# Fitting a helical minibinder to an exposed sheet

An exposed β-sheet poses a chemical problem for a binder. Hydrophobic side chains lie close to charged ones, so covering the first kind risks stripping water from the second without supplying a counter-charge. The site on UPF0145 protein J0I78_07890, from Micrococcales, is such a surface: strands carrying both nonpolar and acidic residues, bordered by a short loop and a charged stretch of helix.

All structures and binding effects described here are computational predictions, not measurements.

The target sequence is: MIVVTTNDIPGYRITQVLGEVMGLTVRSTNFAQGFTAGFRSLGGGEIPEFTKIMYESRNDVMNRMLGEAQNRGANAVVAMRFDTDSIGNFTEVCAYGTAVVIEPLAVPAPPTA

The starting minibinder, 94 residues long, is: DRLVSANSPEFKEVARLAKRLARELGKKFGIDEKIVQKVIRLLEGIKRISASRFNLLRQIVRDYKKEVDNGKASKESKLIFLAKSQRIARRALQ

Folding the sequences together gives this model.
């Protein structure tokens, strides 16, 4: 399944718009605050455990979004975004986009001769 | 995409269920009442919603209700229900 952050896919035409899909997880803000405090204690470098958790969260919400798109019969997602937000004392991680059906642009007809 | 009016019976039915499920989270499961009320207020502010967003909201509500009815709603799935509902309602208000 093709996923892009743009509104179109070069070489393809959108034939159906199947609507918004999303994958979302929620994490404790206290967990994220604990990583921030540890980061400052280490002098501000990358914290590999936090980086791994963020990669895993991104992949998780992406897969959840793609599963919803596939269930609707989509073969692509356009205008895909990752976003985070708060809900009370929790942090949500979200991947969302527009599920679509695409087809390749028409191949020029062969010469009649 | 067609618009669904918040006055339609189909929207009212889904919104009633979503709000009832959200209130139970505050009353029975100790989720912060401020979170619950924010989601309820956003849902109540919807006047019109695209059919595709309405279908997404309806699916989220039905899936969560199924988890509750089967005794399988985790703390994570409760928060996911609230977060997804909040996002859809905010987008419908834009």
């Amino acid at each position: 399944m093709i996923v892009v952050t743009t509104n179109d896919i070069p070489g393809y035409r959108i034939t159906q718009v199947l609507g918004e899909v999303m994958g979302l997880t929620v994490r404790s803000t206290n967990f994220a605050q604990g990583f921030t405090a540890g980061f400052r204690s280490l002098g501000g470098g990358e914290i590999p455990e936090f980086t791994k958790i963020m990669y895993e969260s991104r992949n998780d919400v992406m897969n959840r979004m793609l599963g919803e798109a596939q269930n609707r019969g989509a073969n692509a997602v356009v205008a895909m975004r990752f976003d985070t937000d708060s809900i009370g004392n929790f942090t949500e991680v979200c991947a969302y986009g527009t599920a679509v059906v695409i087809e390749p642009l028409a191949v020029p007809a062969p010469p009649t001769a | 995409d067609r618009l669904v009016s918040a006055n339609s019976p189909e929207f009212k039915e889904v919104a009633r269920l979503a709000k009832r499920l959200a209130r139970e989270l505050g009353k029975k499961f100790g989720i912060d009442e401020k979170i619950v009320q924010k989601v309820i207020r956003l849902l109540e502010g919807i006047k019109r919603i695209s059919a595709s967003r309405f279908n997404l909201l309806r699916q989220i509500v039905r899936d969560y209700k199924k988890e509750v009815d089967n005794g399988k709603a985790s703390k994570e799935s409760k928060l996911i229900f609230l977060a997804k509902s909040q996002r859809i309602a905010r987008r419908a208000l834009q």

Each round makes one or more substitutions in the running best and compares the variant with it.

## The target's loop and the nonpolar face of its sheet

Round 1 tests I35S in binder helix 2, where Ile35 rests against target Ile87 and Gly88. The predicted effect on binding is about null, so isoleucine stays. Ser35 hydrogen-bonds to the backbone of target Gly88, and binder Leu82 now meets target Ile87, which may together offset the lost packing.

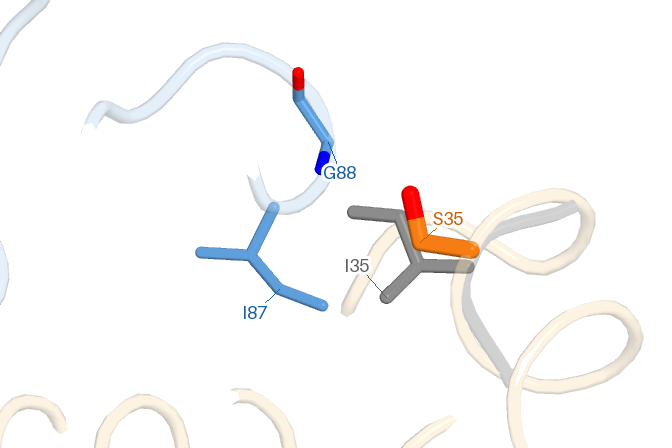
I35S beside target Ile87 and Gly88, with the old side chain gray, the new one orange and target residues blue. Only one of the repeated predictions is pictured each time, with dashes for its possible hydrogen bonds; only those that persist from model to model count as bonds in the text.

Round 2 makes K84W in binder helix 4, where Lys84 lies across target Met22 and Leu24. For this variant, the interface is predicted to bind far worse, and lysine stays. No reliable bound arrangement emerges. A plausible inference is that lysine's slender, flexible chain fits a space that a rigid indole cannot.

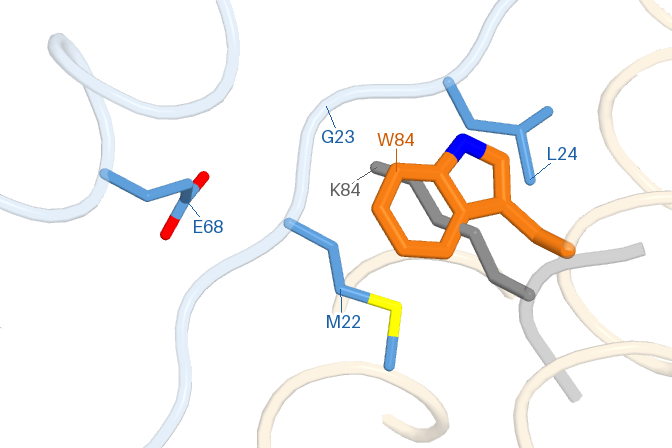
K84W with target Met22, Gly23, Leu24 and Glu68.

Round 3 evaluates I80N, replacing an isoleucine that touches target Leu24 and Thr25. The result is a looser predicted binder than the running best and is set aside. Asn80 keeps only target Leu24. Binder Ile88 gains target Met22, while binder Arg87 loses its packing against target Glu92. A polar amide probably covers this nonpolar patch poorly.

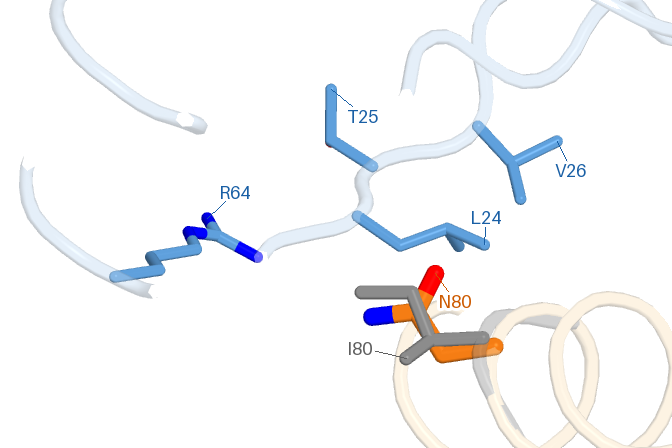
I80N with target Leu24, Thr25, Val26 and Arg64.

Round 4 tries L79I, where binder Leu79 sits against target Val26 and Phe90. The substitution is expected to leave binding about on par with the running best, and is not kept. Ile79 holds the same partners, and binder Ile80 also reaches target Val26. The patch seems to accept either branching pattern.

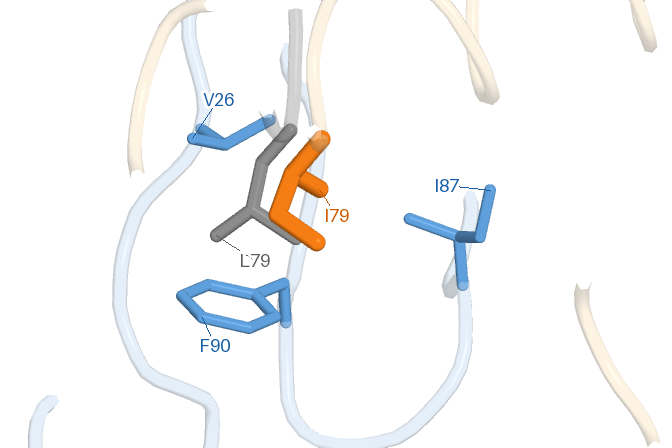
L79I with target Val26, Ile87 and Phe90.

Round 5 applies L79Y to the same leucine over target Val26 and Phe90. Its computed effect on binding is unfavorable, so Leu79 remains. Tyr79 touches the same residues, so the contacts alone do not explain the loss. The larger ring or its hydroxyl may fit less comfortably than a compact aliphatic group.

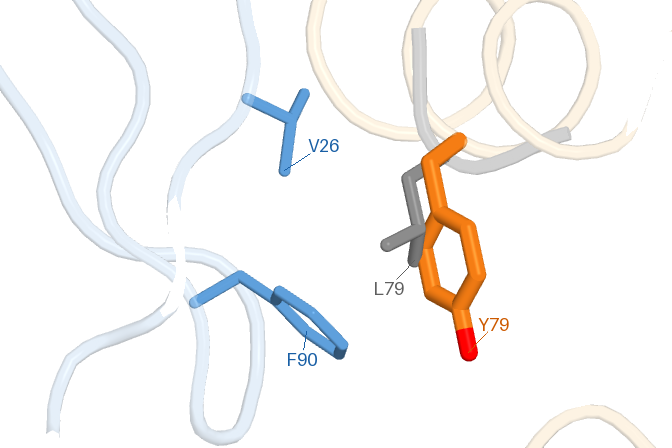
L79Y with target Val26 and Phe90.

## The acidic strands and the neighboring helix

Round 6 combines L56I+K84L+R87Y. Binder Leu56 touches target Glu20, and binder Lys84 covers target Met22 and Leu24. Binder Arg87 lies against target Met22 and Cys94 and forms salt bridges with Asp83 and Glu92. The modelled interface binds far worse, and the set is dropped. The variant has no dependable docked structure. Removing a positive charge from beside the target's carboxylates is a likely cost, but no substitution is isolated.

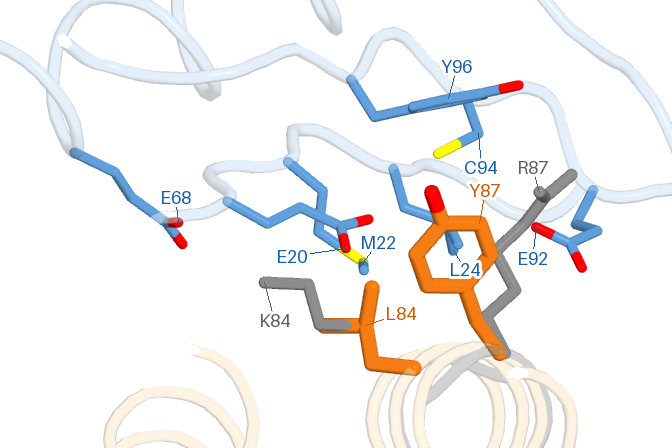
R87Y and K84L overlaid on the earlier pose, near target Met22, Leu24, Glu92 and Cys94.

Round 7 evaluates N55D+Q59R+A73P. In binder helix 3, Asn55 has no lasting target contact and Gln59 only grazes target Arg72. Ala73, in a binder loop, has no steady partner on the target. The result is a tighter predicted binder and becomes the running best, with all three substitutions carried forward.

Asp55 forms a salt bridge with target Arg72. Arg59 hydrogen-bonds to the backbone of target Glu20 and lies against Arg72 despite their like charges, while binder Leu56 gains target Met22. Pro73 makes no steady contact. The aspartate may offset repulsion between the arginines, though this round cannot divide the credit.

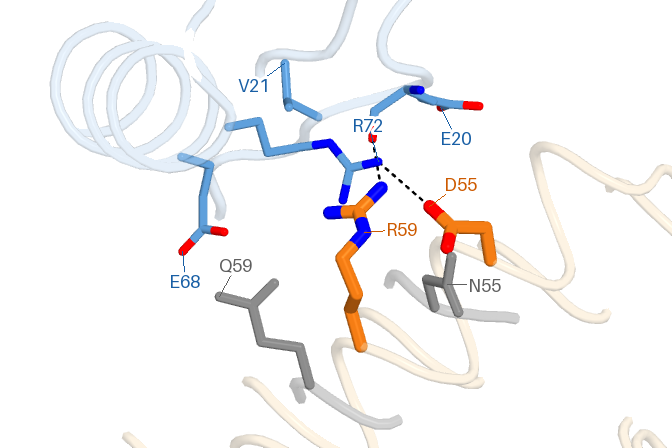
Q59R and N55D with target Glu20, Val21, Glu68 and Arg72.

Round 8 tests R87K, changing the binder arginine that pairs with target Asp83 and Glu92. Predicted binding is roughly level with the running best, so arginine stays. Lys87 preserves the salt bridges and still touches target Met22 and Cys94. A positive charge on a long chain appears to matter more than the guanidinium group itself.

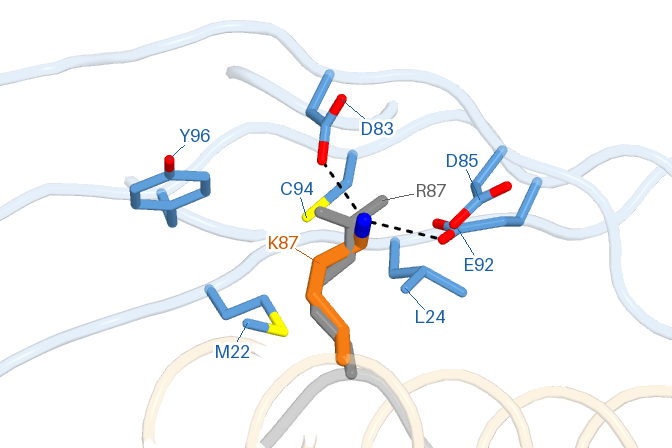
R87K with target Met22, Asp83, Glu92 and Cys94.

Round 9 makes the reversion R59Q, removing the arginine that meets target Arg72 and the Glu20 backbone. The predicted effect is unfavorable, and Arg59 is retained. Gln59 has no stable target contact, binder Asp55 loses its salt bridge, and binder Leu56 leaves target Met22. This isolates a contribution from Arg59, which seems also to hold its neighbors against the target.

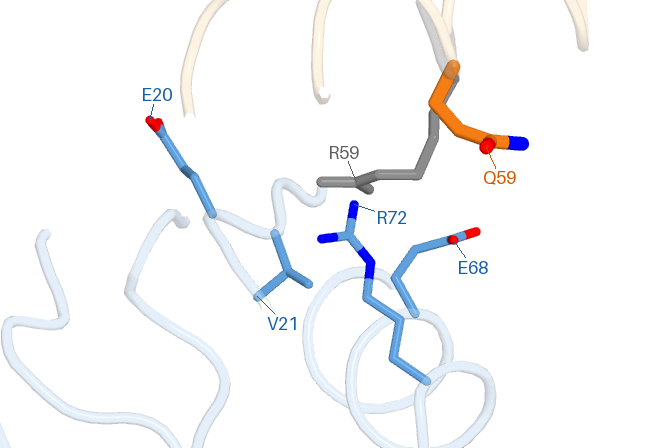
R59Q with target Glu20, Val21, Glu68 and Arg72.

Round 10 reverses the charge of that same arginine beside target Arg72 with R59E. For this variant, the computed interface binds worse, so Arg59 stays. Glu59 does form a salt bridge with target Arg72, but binder Asp55 loses its own, and the hydrogen bond to target Glu20 disappears. The binder's acids probably compete for one partner, and a carboxylate cannot replace arginine as a hydrogen-bond donor.

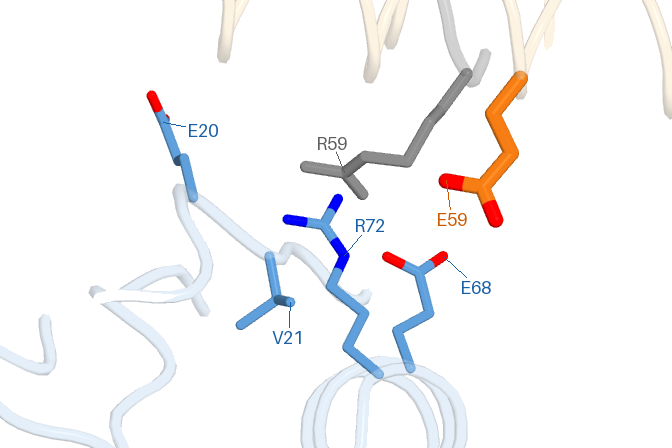
R59E with target Glu20, Val21, Glu68 and Arg72.

## The center of the sheet and the interface rim

Round 11 evaluates D55E+I80F+A83L. Binder Asp55 pairs with target Arg72, binder Ile80 touches target Leu24, and binder Ala83 nestles among target Leu24, Ile87 and Glu92. The variant is predicted to be a far looser binder and is discarded. It cannot be placed on the target with confidence. Enlarging residues one helical turn apart may push helix 4 off the sheet, although D55E could also contribute.

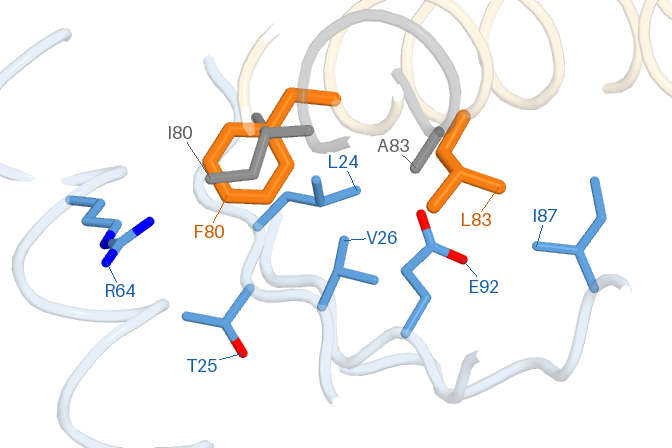
A83L and I80F with target Leu24, Val26, Ile87 and Glu92.

Round 12 tries R59T+K75I+Q86E. Binder Arg59 engages target Glu20 and Arg72, binder Lys75 has no regular target partner, and binder Gln86 hydrogen-bonds to the backbone of target Ser86. The set is expected to make binding far inferior to the running best, and is not kept.

Neither Thr59 nor Ile75 holds the target, and Glu86 brings negative charge near target Glu92. Binder Asp55 loses target Arg72 and binder Ala83 loses target Glu92, though binder Ile88 gains target Met22. Repulsion plausibly compounds the cost of removing Arg59.

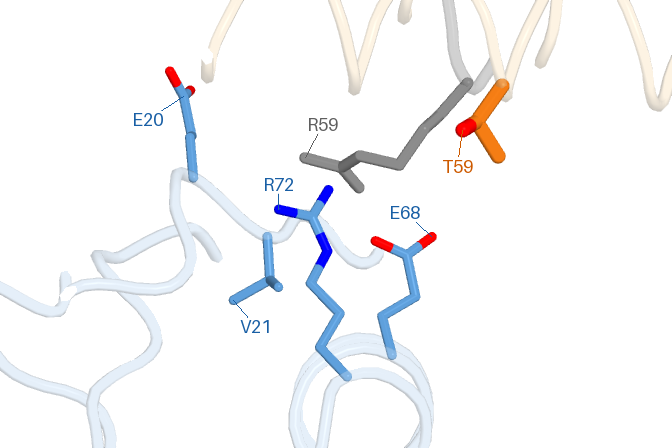
R59T with target Glu20, Val21, Glu68 and Arg72.

Round 13 makes L25Q in a binder loop, where Leu25 has no sustained contact with the target. The predicted effect on binding is favorable, and the variant becomes the running best. Gln25 has no steady target contact either, so direct contacts do not explain the gain. A polar residue may simply suit this loop better.

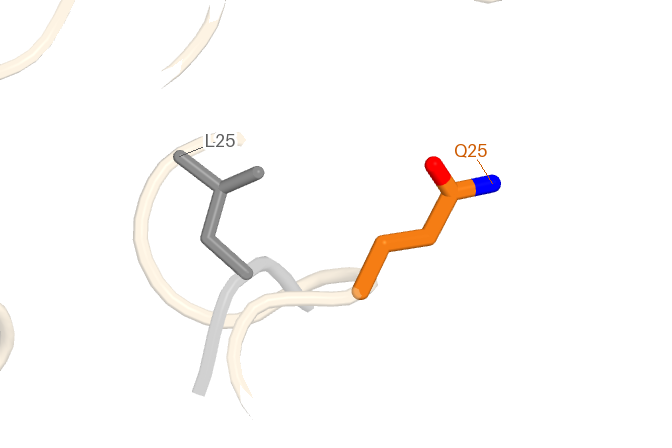
L25Q with the two binders overlaid and no target residue near enough to draw.

## Around the target's loop and along binder helix 4

Round 14 combines I35L+E76Y+A83H. Binder Ile35 now touches target Ile87, Gly88 and Phe90, binder Glu76 pairs with target Arg64, and binder Ala83 faces target Leu24, Ile87 and Glu92. The interface is predicted to bind far worse, and the set is rejected. No trustworthy complex is available to inspect. Crowding at binder position 83 would agree with round 11, but tyrosine also removes the charge that pairs with target Arg64.

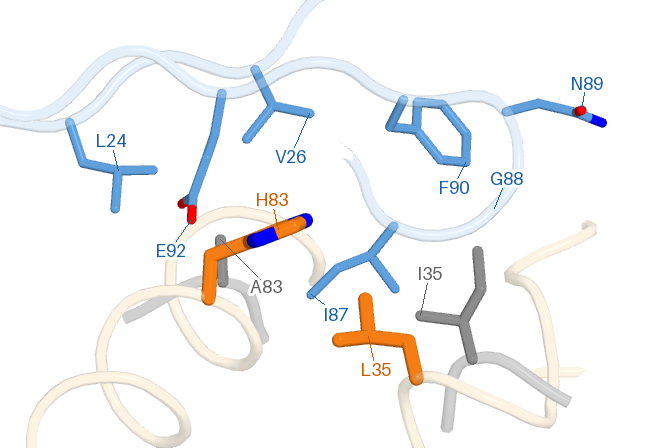
A83H and I35L with target Leu24, Ile87, Gly88, Phe90 and Glu92.

Round 15 evaluates I35T+L42A+Q86L. Binder Ile35 covers target Ile87, Gly88 and Phe90, binder Leu42 has no persistent target contact, and binder Gln86 bonds to the target's Ser86 backbone. The result is predicted to bind about as tightly as the running best, which stays unchanged. Thr35 keeps target Ile87 and Gly88, Ala42 remains unengaged, and Leu86 just brushes target Ile87. These positions seem tolerant, although opposing effects could cancel.

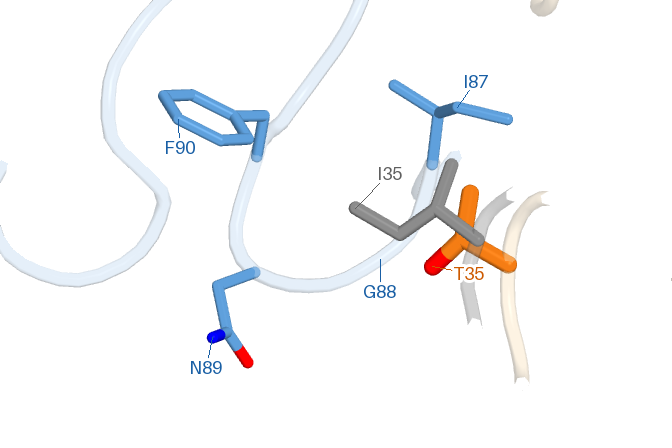
I35T with target Ile87, Gly88, Asn89 and Phe90.

Round 16 tests I35A+L79Q+I80Y. It changes binder Ile35 at the target's loop, binder Leu79 over target Val26 and Phe90, and binder Ile80 over target Leu24. In predicted binding, the variant is far inferior to the running best and is dropped.

Ala35 keeps only target Ile87, and Gln79 only target Phe90. Tyr80 spreads over target Leu24, Thr25 and Val26 and hydrogen-bonds to Thr25 and Arg64. Binder Asp32, Arg53 and Gln86 gain target Gly88, Glu20 and Asp85, respectively, and binder Asp63 is no longer close to the like-charged target Glu68. However, binder Arg59 loses its backbone bond and its packing. The added contacts apparently cannot make up for thinner nonpolar packing at binder positions 35 and 79 and a disturbed Arg59.

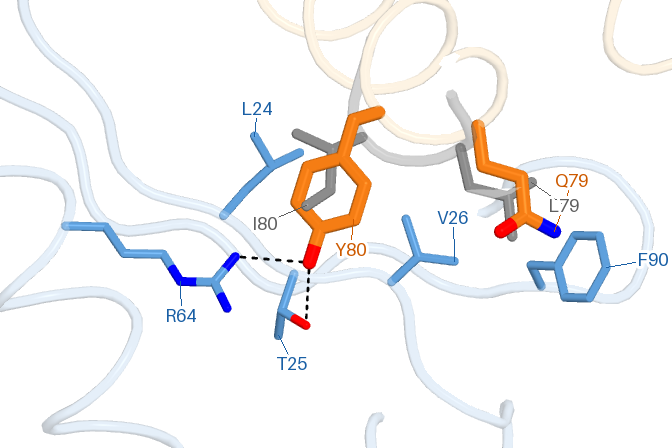
I80Y and L79Q with target Leu24, Thr25, Val26, Arg64 and Phe90.

Round 17 makes R59E+L79F+R87Y. Binder Arg59 meets target Glu20 and Arg72 and now also forms a salt bridge with Glu68. Binder Leu79 covers target Val26 and Phe90, and binder Arg87 pairs with target Asp83 and Glu92. The computed effect is strongly unfavorable, so the running best stands. No credible binding geometry emerges. R59E is already costly alone in round 10, and losing the charge at binder position 87 probably adds to that. The share of L79F is unknown.

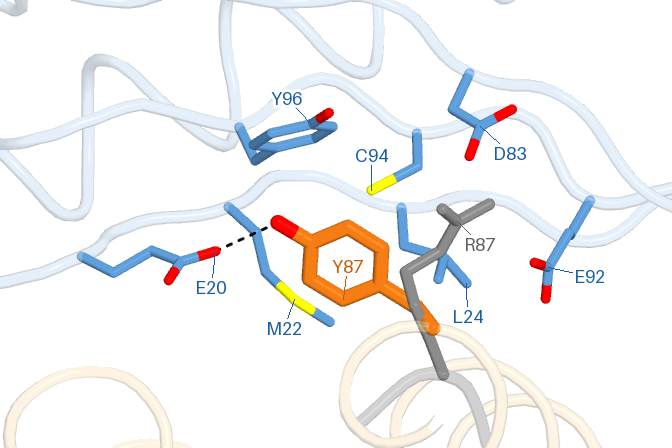
R87Y with target Met22, Asp83, Glu92 and Cys94.

## The whole interface

The overall best design carries L25Q+N55D+Q59R+A73P and is predicted to bind far better than the start, with a confidently modelled interface.

Its sequence is: DRLVSANSPEFKEVARLAKRLAREQGKKFGIDEKIVQKVIRLLEGIKRISASRFDLLRRIVRDYKKEVDNGKPSKESKLIFLAKSQRIARRALQ

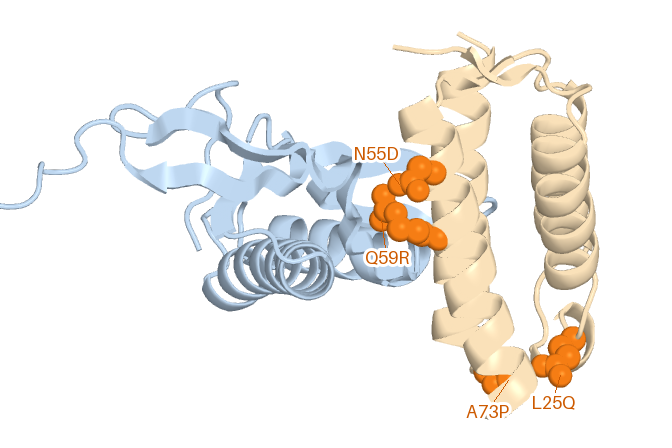
The final complex, with the target pale blue, the binder pale orange and side chains that differ from the start as orange spheres.

The predictions favor a binder whose helix 4 covers the sheet with compact nonpolar residues: leucine or isoleucine at position 79 against target Val26 and Phe90, isoleucine at 80 against target Leu24, and probably a small residue at 83. Binder Lys84 supplies a slim chain across target Met22 and Leu24. Binder position 87 favors arginine or lysine for target Asp83 and Glu92, while binder Glu76, Arg90 and Arg91 pair with target Arg64, Asp85 and Glu20, respectively, though none of these three is tested alone.

On helix 3, the predictions favor Arg59, which reaches the target's Glu20 backbone and Glu68, accompanied by Asp55 facing target Arg72. Binder position 35 tolerates serine and probably threonine, and glutamine is preferred to leucine at 25 for reasons the contacts do not reveal.

They disfavor tryptophan at binder position 84, tyrosine at 79, asparagine at 80, and glutamine or glutamate at 59. Bulk at 83, an acid at 86 and tyrosine at 87 also look risky, although that evidence comes only from combined substitutions.